# Changing a minibinder against a Helicobacter DUF2147 protein

The target was a DUF2147 domain-containing protein from an unclassified Helicobacter.

Target sequence: MKIIIYLIIFAMQLFADTKINENDINGIWEIPEEIEGFASIGEIFTQDKIAHAYAFAYAKKAGDKLVPRILDDENKNANNLKGKIFLSNLEFNGKKWVNGRIYNPNNGGVYYAEAHLSQDKNTLFIKTSIDSFGIIGITLKWYRIQDTKYTPLNHDEVIMIDELKENK

Starting binder sequence: MDFEKLVDEAYELAKNPQSDKKRKRLIRFAKSQGVSAKKRKEMVRLLKKLHDLLGGPVTREFAEAVVDFVVN

This is the structural model for those sequences.
């Protein structure tokens, strides 16, 4: 009896690692801004096995909560990525998303991107690098938004940012 | 090739990638070490791009990674 219980518990621990699937990256994400206290809100969606990210809203932090700033998104659109894909070409390889390209609005640069999910699928880690192997760079963190108060754009309205259209 | 000196010169440029003096020093030394013109240009480009990504000074460790990536 006790030996069987220990084997079940041990087997459950071995299978505690949740399998990551191609569409698990999809959803609504909090994208922290460099300026503390603010975040962009984006959607990741997959078309033809390629994952893309665009921003559609802006928020400020009030304690542990994000407060939507719909009017500020409209007024600050000049430097805003609203409706523009700025992370693209992410290909799922059975474990993680590879071969991506990301535009950094703070410096105007385009970098290589490789992404993986936490086991609970609520944190996205994006290795942003100058090299195609993902060795020389930084890791960004995006946080899944479970709250459904955010309405993403129709994908017909979303366009690739010009900097990502060029093959670099 | 004197790999460590090449990294030293790359590191000095990476701390201030707008410096023409340090860019010319890196290019001149890299050329003396047999680094091709294409690889010298790539090294300078990547050091600047890395500095911009980090938003500040590049560590010597990162500068070494760039040099190694380009020449090896």

All structures and outcomes were computed rather than measured, with each effect judged by comparing predicted interfaces.

## Variant 1: D52L

The D52L substitution greatly reduced predicted affinity relative to the starting design. In the binder's third helix, Asp52 had rested against the target's Asn107 and hydrogen-bonded to it through its own backbone. With leucine, no reliable binding arrangement emerged. Leucine has the same backbone groups, so the likelier problem was a greasy side chain beside a polar target residue.

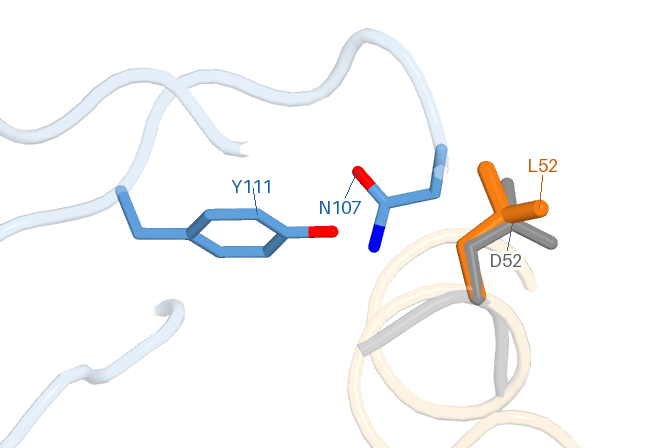
D52L, with the old side chain in gray, the new one in orange, and target residues Asn107 and Tyr111 in blue. Throughout, dashed lines are the polar contacts of just the one model drawn; only those that persist from model to model count as bonds in the text.

## Variant 2: L50V and L53M

Adding L50V and L53M to the binder was predicted to make binding weaker. In helix 3, Leu50 had leaned on the target's Ile130 and Ile136, which the shorter valine hardly reached. Met53 kept leucine's contacts with target Tyr111 and Ile138, exchanged Thr128 for Ser129, Ile130 and Gly137, and made a backbone hydrogen bond to Tyr111 while binder Lys49 lost its own. Thinner packing at position 50 may have outweighed the gains, though neither change was tested alone.

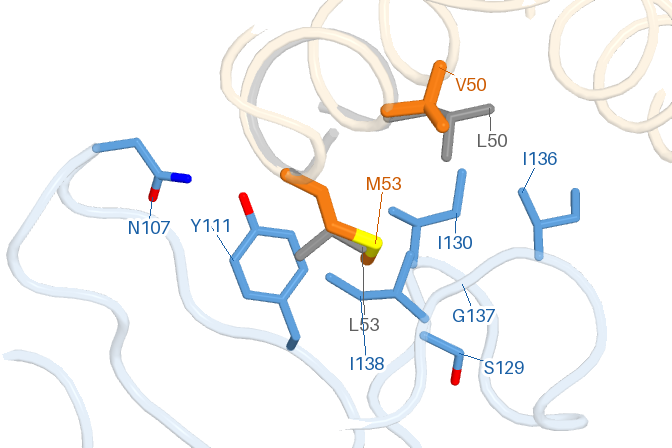
L50V and L53M, with target residues including Tyr111, Ile130, Ile136 and Ile138.

## Variant 3: L50F

L50F weakened predicted affinity for the target. Phenylalanine kept leucine's contact with target Ile136 but lost Ile130, and the binder docked differently. The rigid ring probably could not fit where leucine had, even though both are hydrophobic.

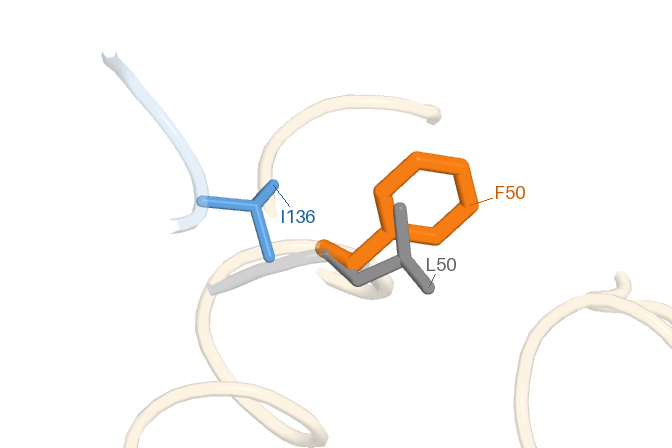
L50F beside target Ile136, with the old binder laid onto the new pose.

## Variant 4: D52N and F69R

Following D52N and F69R, predicted binding was sharply reduced. Binder Asp52 had touched target Asn107, while Phe69, in helix 4, had lain against target Asp131 and Phe133. The variant could not be placed with confidence. Replacing a hydrophobic ring with a charged group was the more drastic change, but either could have contributed.

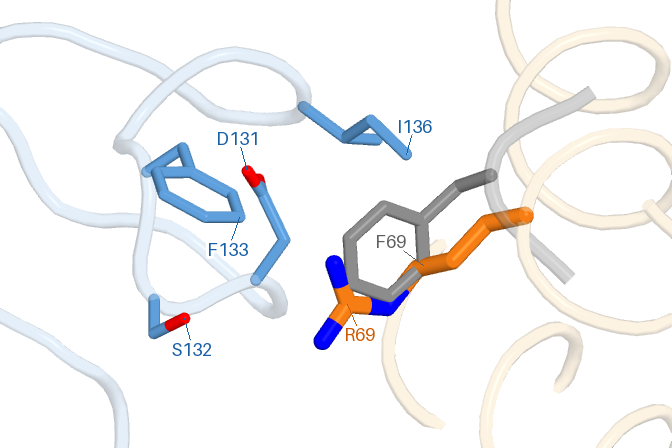
F69R, with target Asp131, Ser132, Phe133 and Ile136.

## Variant 5: K49E

The K49E substitution greatly lowered modelled affinity. Lys49, in binder helix 3, had hydrogen-bonded to the backbone of target Val110 and lain along Tyr111 and Ile130. Glutamate yielded no dependable complex, plausibly because it is shorter, oppositely charged and unable to donate a hydrogen bond to a backbone carbonyl.

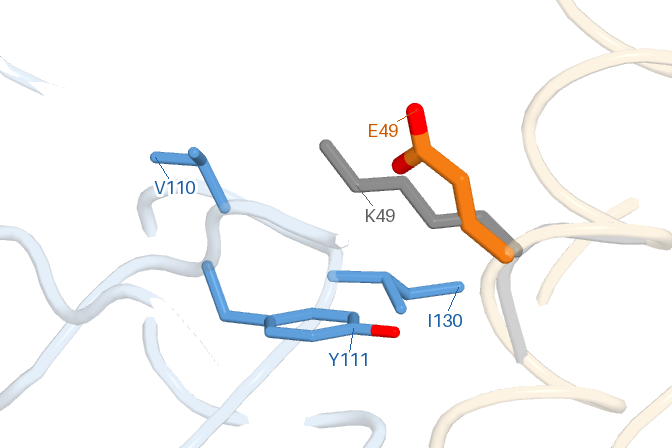
K49E, with target Val110, Tyr111 and Ile130.

## Variant 6: V66I

Adding V66I was expected to make binding little different. Val66, in binder helix 4, had touched target Ile136, and isoleucine, larger by a methyl group, also reached Ile130. The added contact brought no clear benefit, so the starting sequence remained the working design.

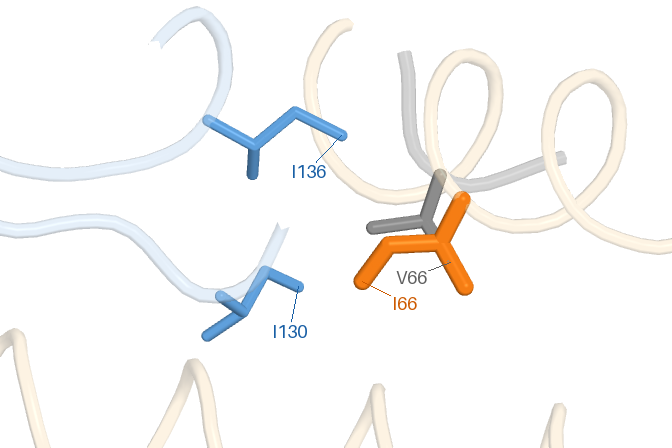
V66I, with target Ile130 and Ile136.

## Variant 7: L26V and D52Q

Together, L26V and D52Q improved predicted affinity. Binder position 26, in helix 2, had no lasting target contact before or after. Gln52 preserved aspartate's interactions with target Asn107 and added packing and a hydrogen bond with Tyr111. Its longer, neutral side chain was the likelier source of the gain, although the changes were not separated.

Elsewhere, binder Leu53 traded target Thr128 for Ile130, and binder Phe69 gained target Ile135 and Ile136. The binder's Lys49 lost its backbone bond to target Tyr111, and its Leu50 lost target Ile136. Both changes entered the working design.

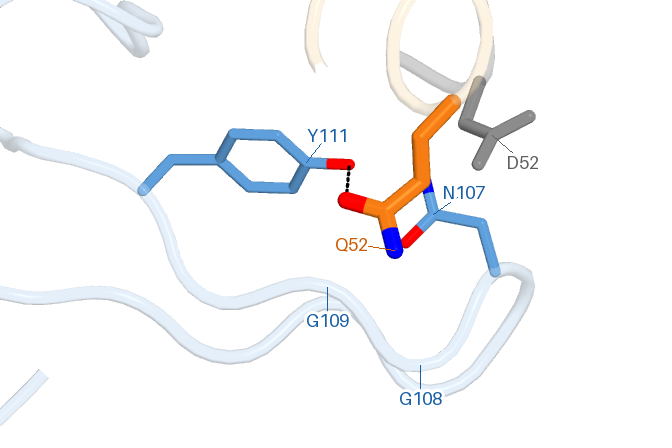
D52Q, with target Asn107, Gly108, Gly109 and Tyr111.

## Variant 8: F69L

Following F69L, predicted binding was enhanced. Leucine retained the ring's contacts with target Asp131, Phe133 and Ile136 and gave up Ile135. The contacts alone did not explain the gain, though a smaller hydrophobic side chain may have settled more easily against this loop. F69L was carried forward.

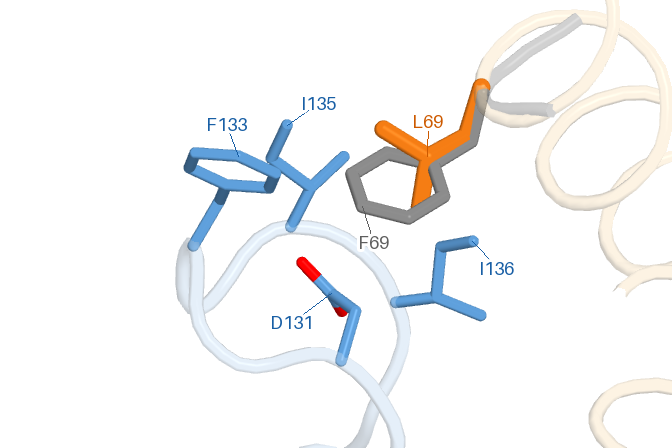
F69L, with target Asp131, Phe133, Ile135 and Ile136.

## Variant 9: L53Q and L69A

The L53Q and L69A substitutions greatly reduced computed affinity. Binder Leu53 had nestled among target Tyr111, Ile130, Gly137 and Ile138, while binder Leu69 had covered the loop around target Phe133. No convincing complex remained. Making one leucine polar and trimming the other to a methyl group probably removed too much hydrophobic surface.

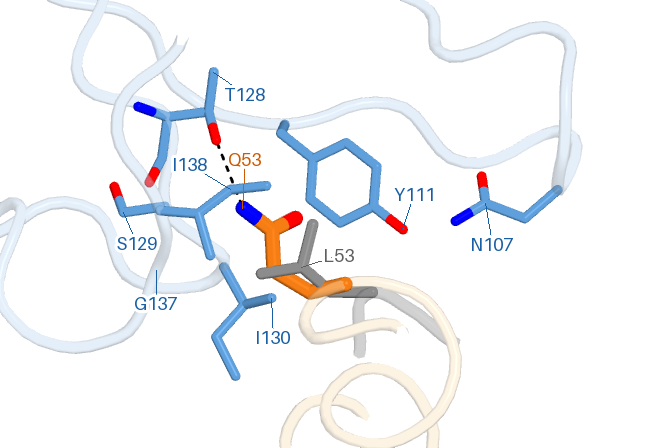
L53Q, with target residues including Tyr111, Ile130, Gly137 and Ile138.

## Variant 10: K49V and L54K

Adding K49V and L54K was predicted to make binding much weaker. The binder's placement became uncertain. Valine could not supply lysine's side-chain hydrogen bond to target Val110, and L54K put a charge where helix 3 had grazed target Ile138. The result echoed K49E, though the second change may have shared the blame.

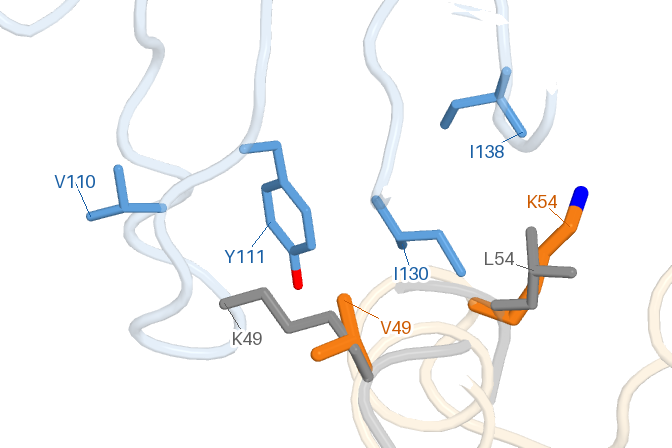
K49V and L54K laid onto the earlier design's pose, with target Val110, Tyr111, Ile130 and Ile138.

## Variant 11: Q52N and A65L

Q52N with A65L weakened predicted affinity. The shorter Asn52 still engaged target Asn107 but lost the hydrogen bond to Tyr111. In binder helix 4, Leu65 touched target Ile136 as alanine had, yet nearby Leu69 lost target Asp131 and Phe133. Several helix 3 contacts also reverted to their starting pattern. Either less reach at 52 or more bulk at 65 could have been responsible.

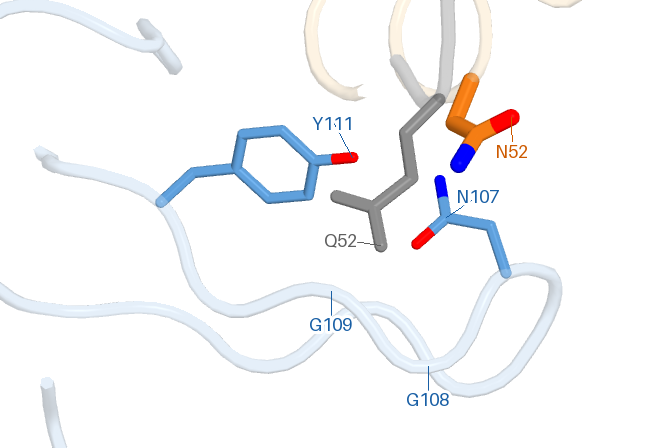
Q52N, with target Asn107, Gly108, Gly109 and Tyr111.

## Variant 12: K15R

Following K15R, modelled binding was essentially unaltered. Neither side chain made persistent contact with the target from this site in helix 1, and the positive charge was conserved. The working design kept Lys15.

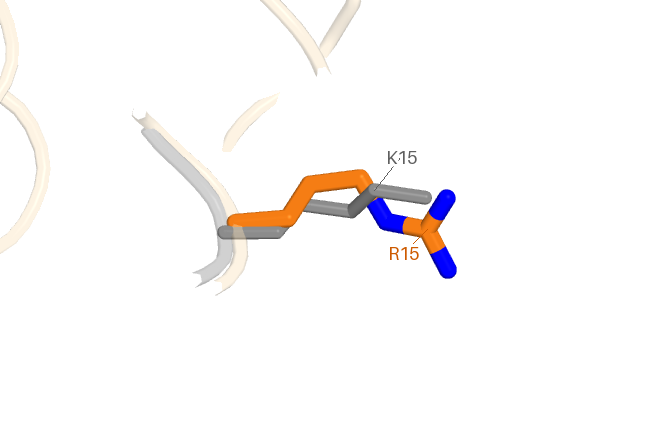
K15R, with no target residue close enough to be drawn.

## Variant 13: L46M and L53I

The L46M and L53I substitutions sharply reduced predicted affinity. Both helix 3 leucines had pressed on target Ile130, with Leu53 also reaching Tyr111, Gly137 and Ile138. Their replacements gave no trustworthy docking arrangement. Since both remained hydrophobic, shape probably mattered at one or both sites: isoleucine branches closer to the backbone, and methionine is longer and more flexible.

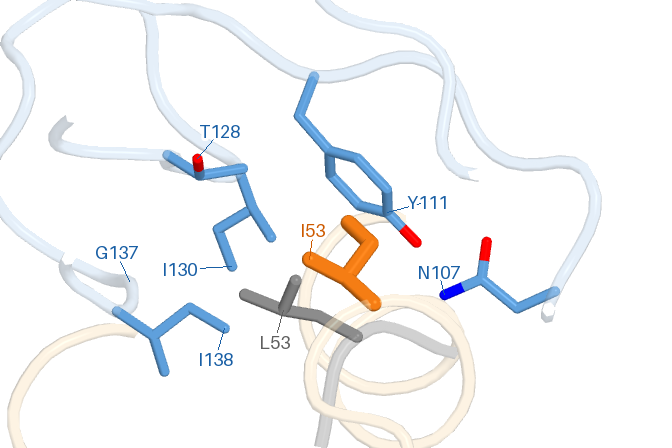
L53I laid onto the earlier design's pose, with target residues including Tyr111, Ile130 and Ile138.

## Variant 14: L53Y and F62T

Adding L53Y and F62T was expected to make binding far weaker. Tyr53 kept leucine's packing partners and added hydrogen bonds to target Thr128 and the backbone of Ile138. In binder helix 4, Phe62 had brushed target Ile136 and Gly137, whereas threonine made no consistent contact. These contacts did not readily explain so large a loss. Burying tyrosine's hydroxyl may have cost more than its bonds returned, or Phe62 may have helped support the binder's fold.

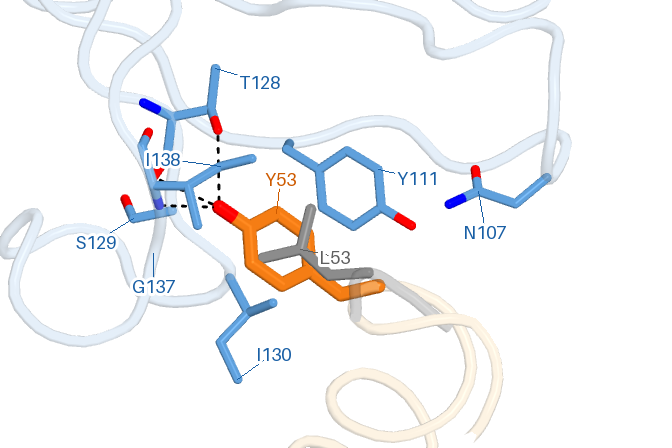
L53Y, with target residues including Tyr111, Thr128, Ile130 and Ile138.

## Variant 15: K49W

K49W severely weakened computed affinity. The binder no longer had a well-defined position on the target. A broad, rigid indole presumably could not copy the way lysine ran past target Tyr111 and Ile130 to bond with the Val110 backbone.

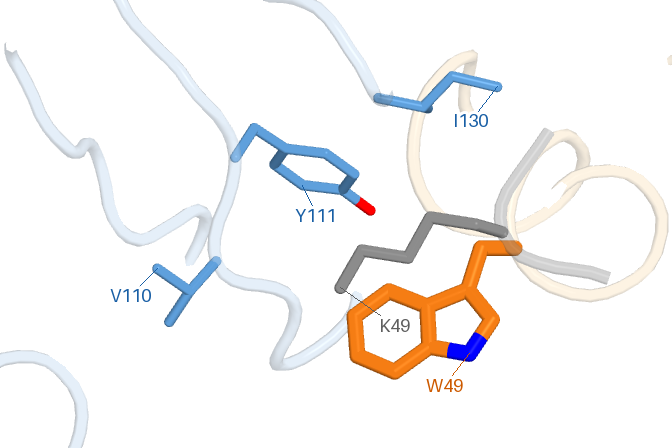
K49W laid onto the earlier design's pose, with target Val110, Tyr111 and Ile130.

## Variant 16: P57K and F62R

Following P57K and F62R, predicted binding was enhanced. Position 57, in a binder loop, had no stable target contact as either proline or lysine. Where Phe62 had only skimmed target Ile136 and Gly137, Arg62 hydrogen-bonded to the Gly137 backbone. A long hydrogen-bond donor suits an accessible backbone carbonyl, making this a plausible explanation, but P57K could also have helped. Both changes joined the working design.

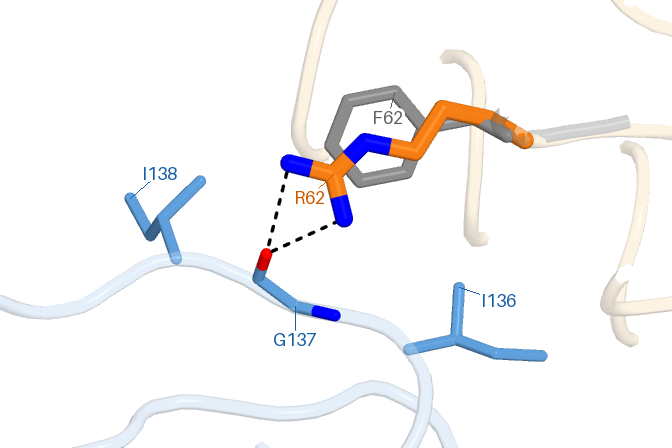
F62R, with target Ile136, Gly137 and Ile138.

## Variant 17: L54Q and A65L

The L54Q and A65L substitutions greatly reduced modelled affinity. Gln54 lost leucine's faint contact with target Ile138. The binder shifted, its residue 65 met target Ile130 instead of Ile136, and its Leu69 also lost Ile136. Both variants containing A65L had disturbed Leu69, suggesting crowding under helix 4, although A65L was never tested alone.

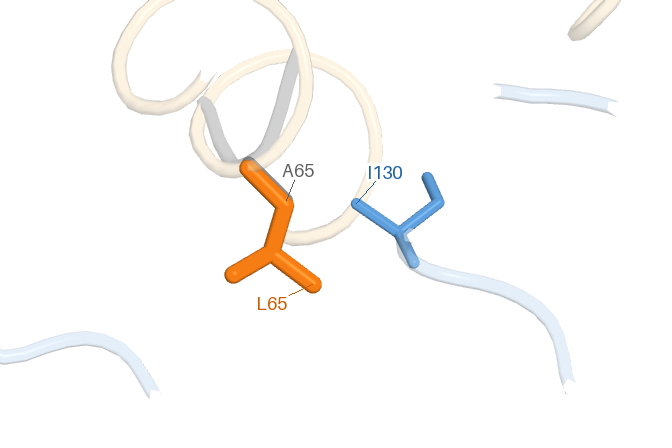
A65L beside target Ile130, with the old binder laid onto the new pose.

## Variant 18: Q52E and L69R

Adding Q52E and L69R was predicted to make binding much weaker. Glu52 reproduced glutamine's contacts with target Asn107 and Tyr111. Arg69 kept only target Phe133, losing Ile136 and Asp131 despite the latter's opposite charge. Lost packing was the visible suspect, but the new negative charge at 52 may also have carried a cost.

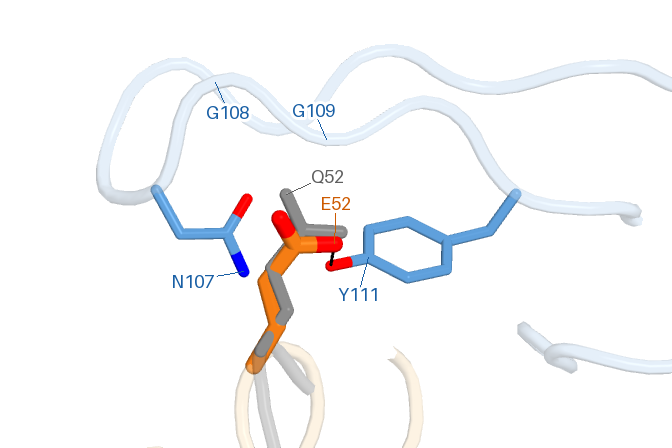
Q52E, with target Asn107, Gly108, Gly109 and Tyr111.

## Variant 19: Q52D and L69Y

Q52D with L69Y weakened predicted affinity. Aspartate held on to target Asn107 but lost Tyr111, and the binder's Leu50 and Leu53 lost target Ile130. Tyr69 touched the same target residues as leucine. Returning to a short acid at 52 and a ring at 69 probably undid earlier gains, in unknown proportions.

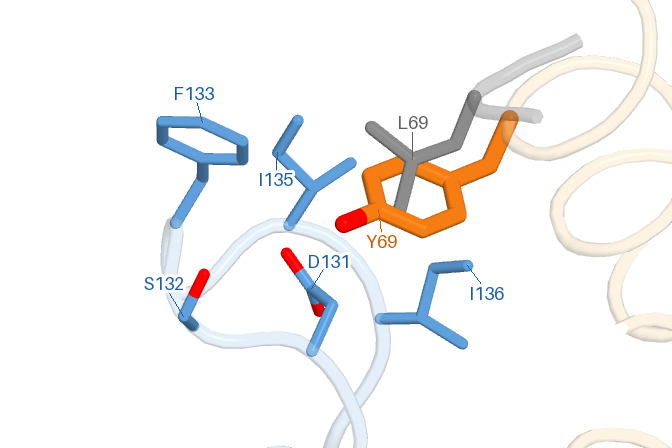
L69Y, with target residues including Asp131, Phe133 and Ile136.

## The final design

The best design was variant 16, which carried L26V, D52Q, P57K, F62R and F69L. It was predicted to bind far better than the starting design, and its interface was modelled with confidence.

Final binder sequence: MDFEKLVDEAYELAKNPQSDKKRKRVIRFAKSQGVSAKKRKEMVRLLKKLHQLLGGKVTRERAEAVVDLVVN

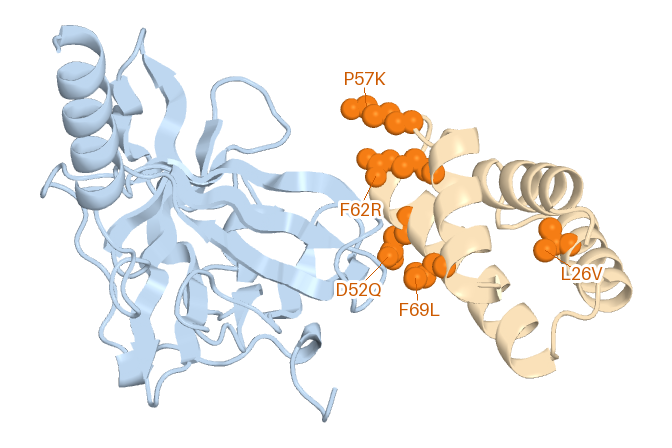
The whole final complex, with the target in pale blue, the binder in pale orange and the side chains that differ from the start as orange spheres.

## What this target wants from a binder

The predictions favored hydrophobic packing from binder helices 3 and 4 against the target's Tyr111, Ile130, Phe133, Ile136 and Ile138. Leucines at binder positions 46, 50, 53 and 69 supplied it, alongside a small alanine at 65 and valine or isoleucine at 66. Single changes showed that leucine was preferred over phenylalanine at both 50 and 69.

Around that patch, the predictions favored long polar side chains on the binder: Lys49 for the backbone of target Val110, Gln52 for target Asn107 and Tyr111, and Arg62 for the backbone of target Gly137. The evidence was firmest for Lys49, since the other two arrived with companion changes.

The clearest things to avoid were replacing Lys49, putting leucine at 52 and putting phenylalanine at 50. Paired changes also argued, less directly, against replacing Leu53 or Leu54, enlarging Ala65, shortening Gln52 and placing arginine at 69. Extra contacts alone were not enough: the predictions favored well-fitting aliphatic side chains bordered by polar ones long enough to reach their partners.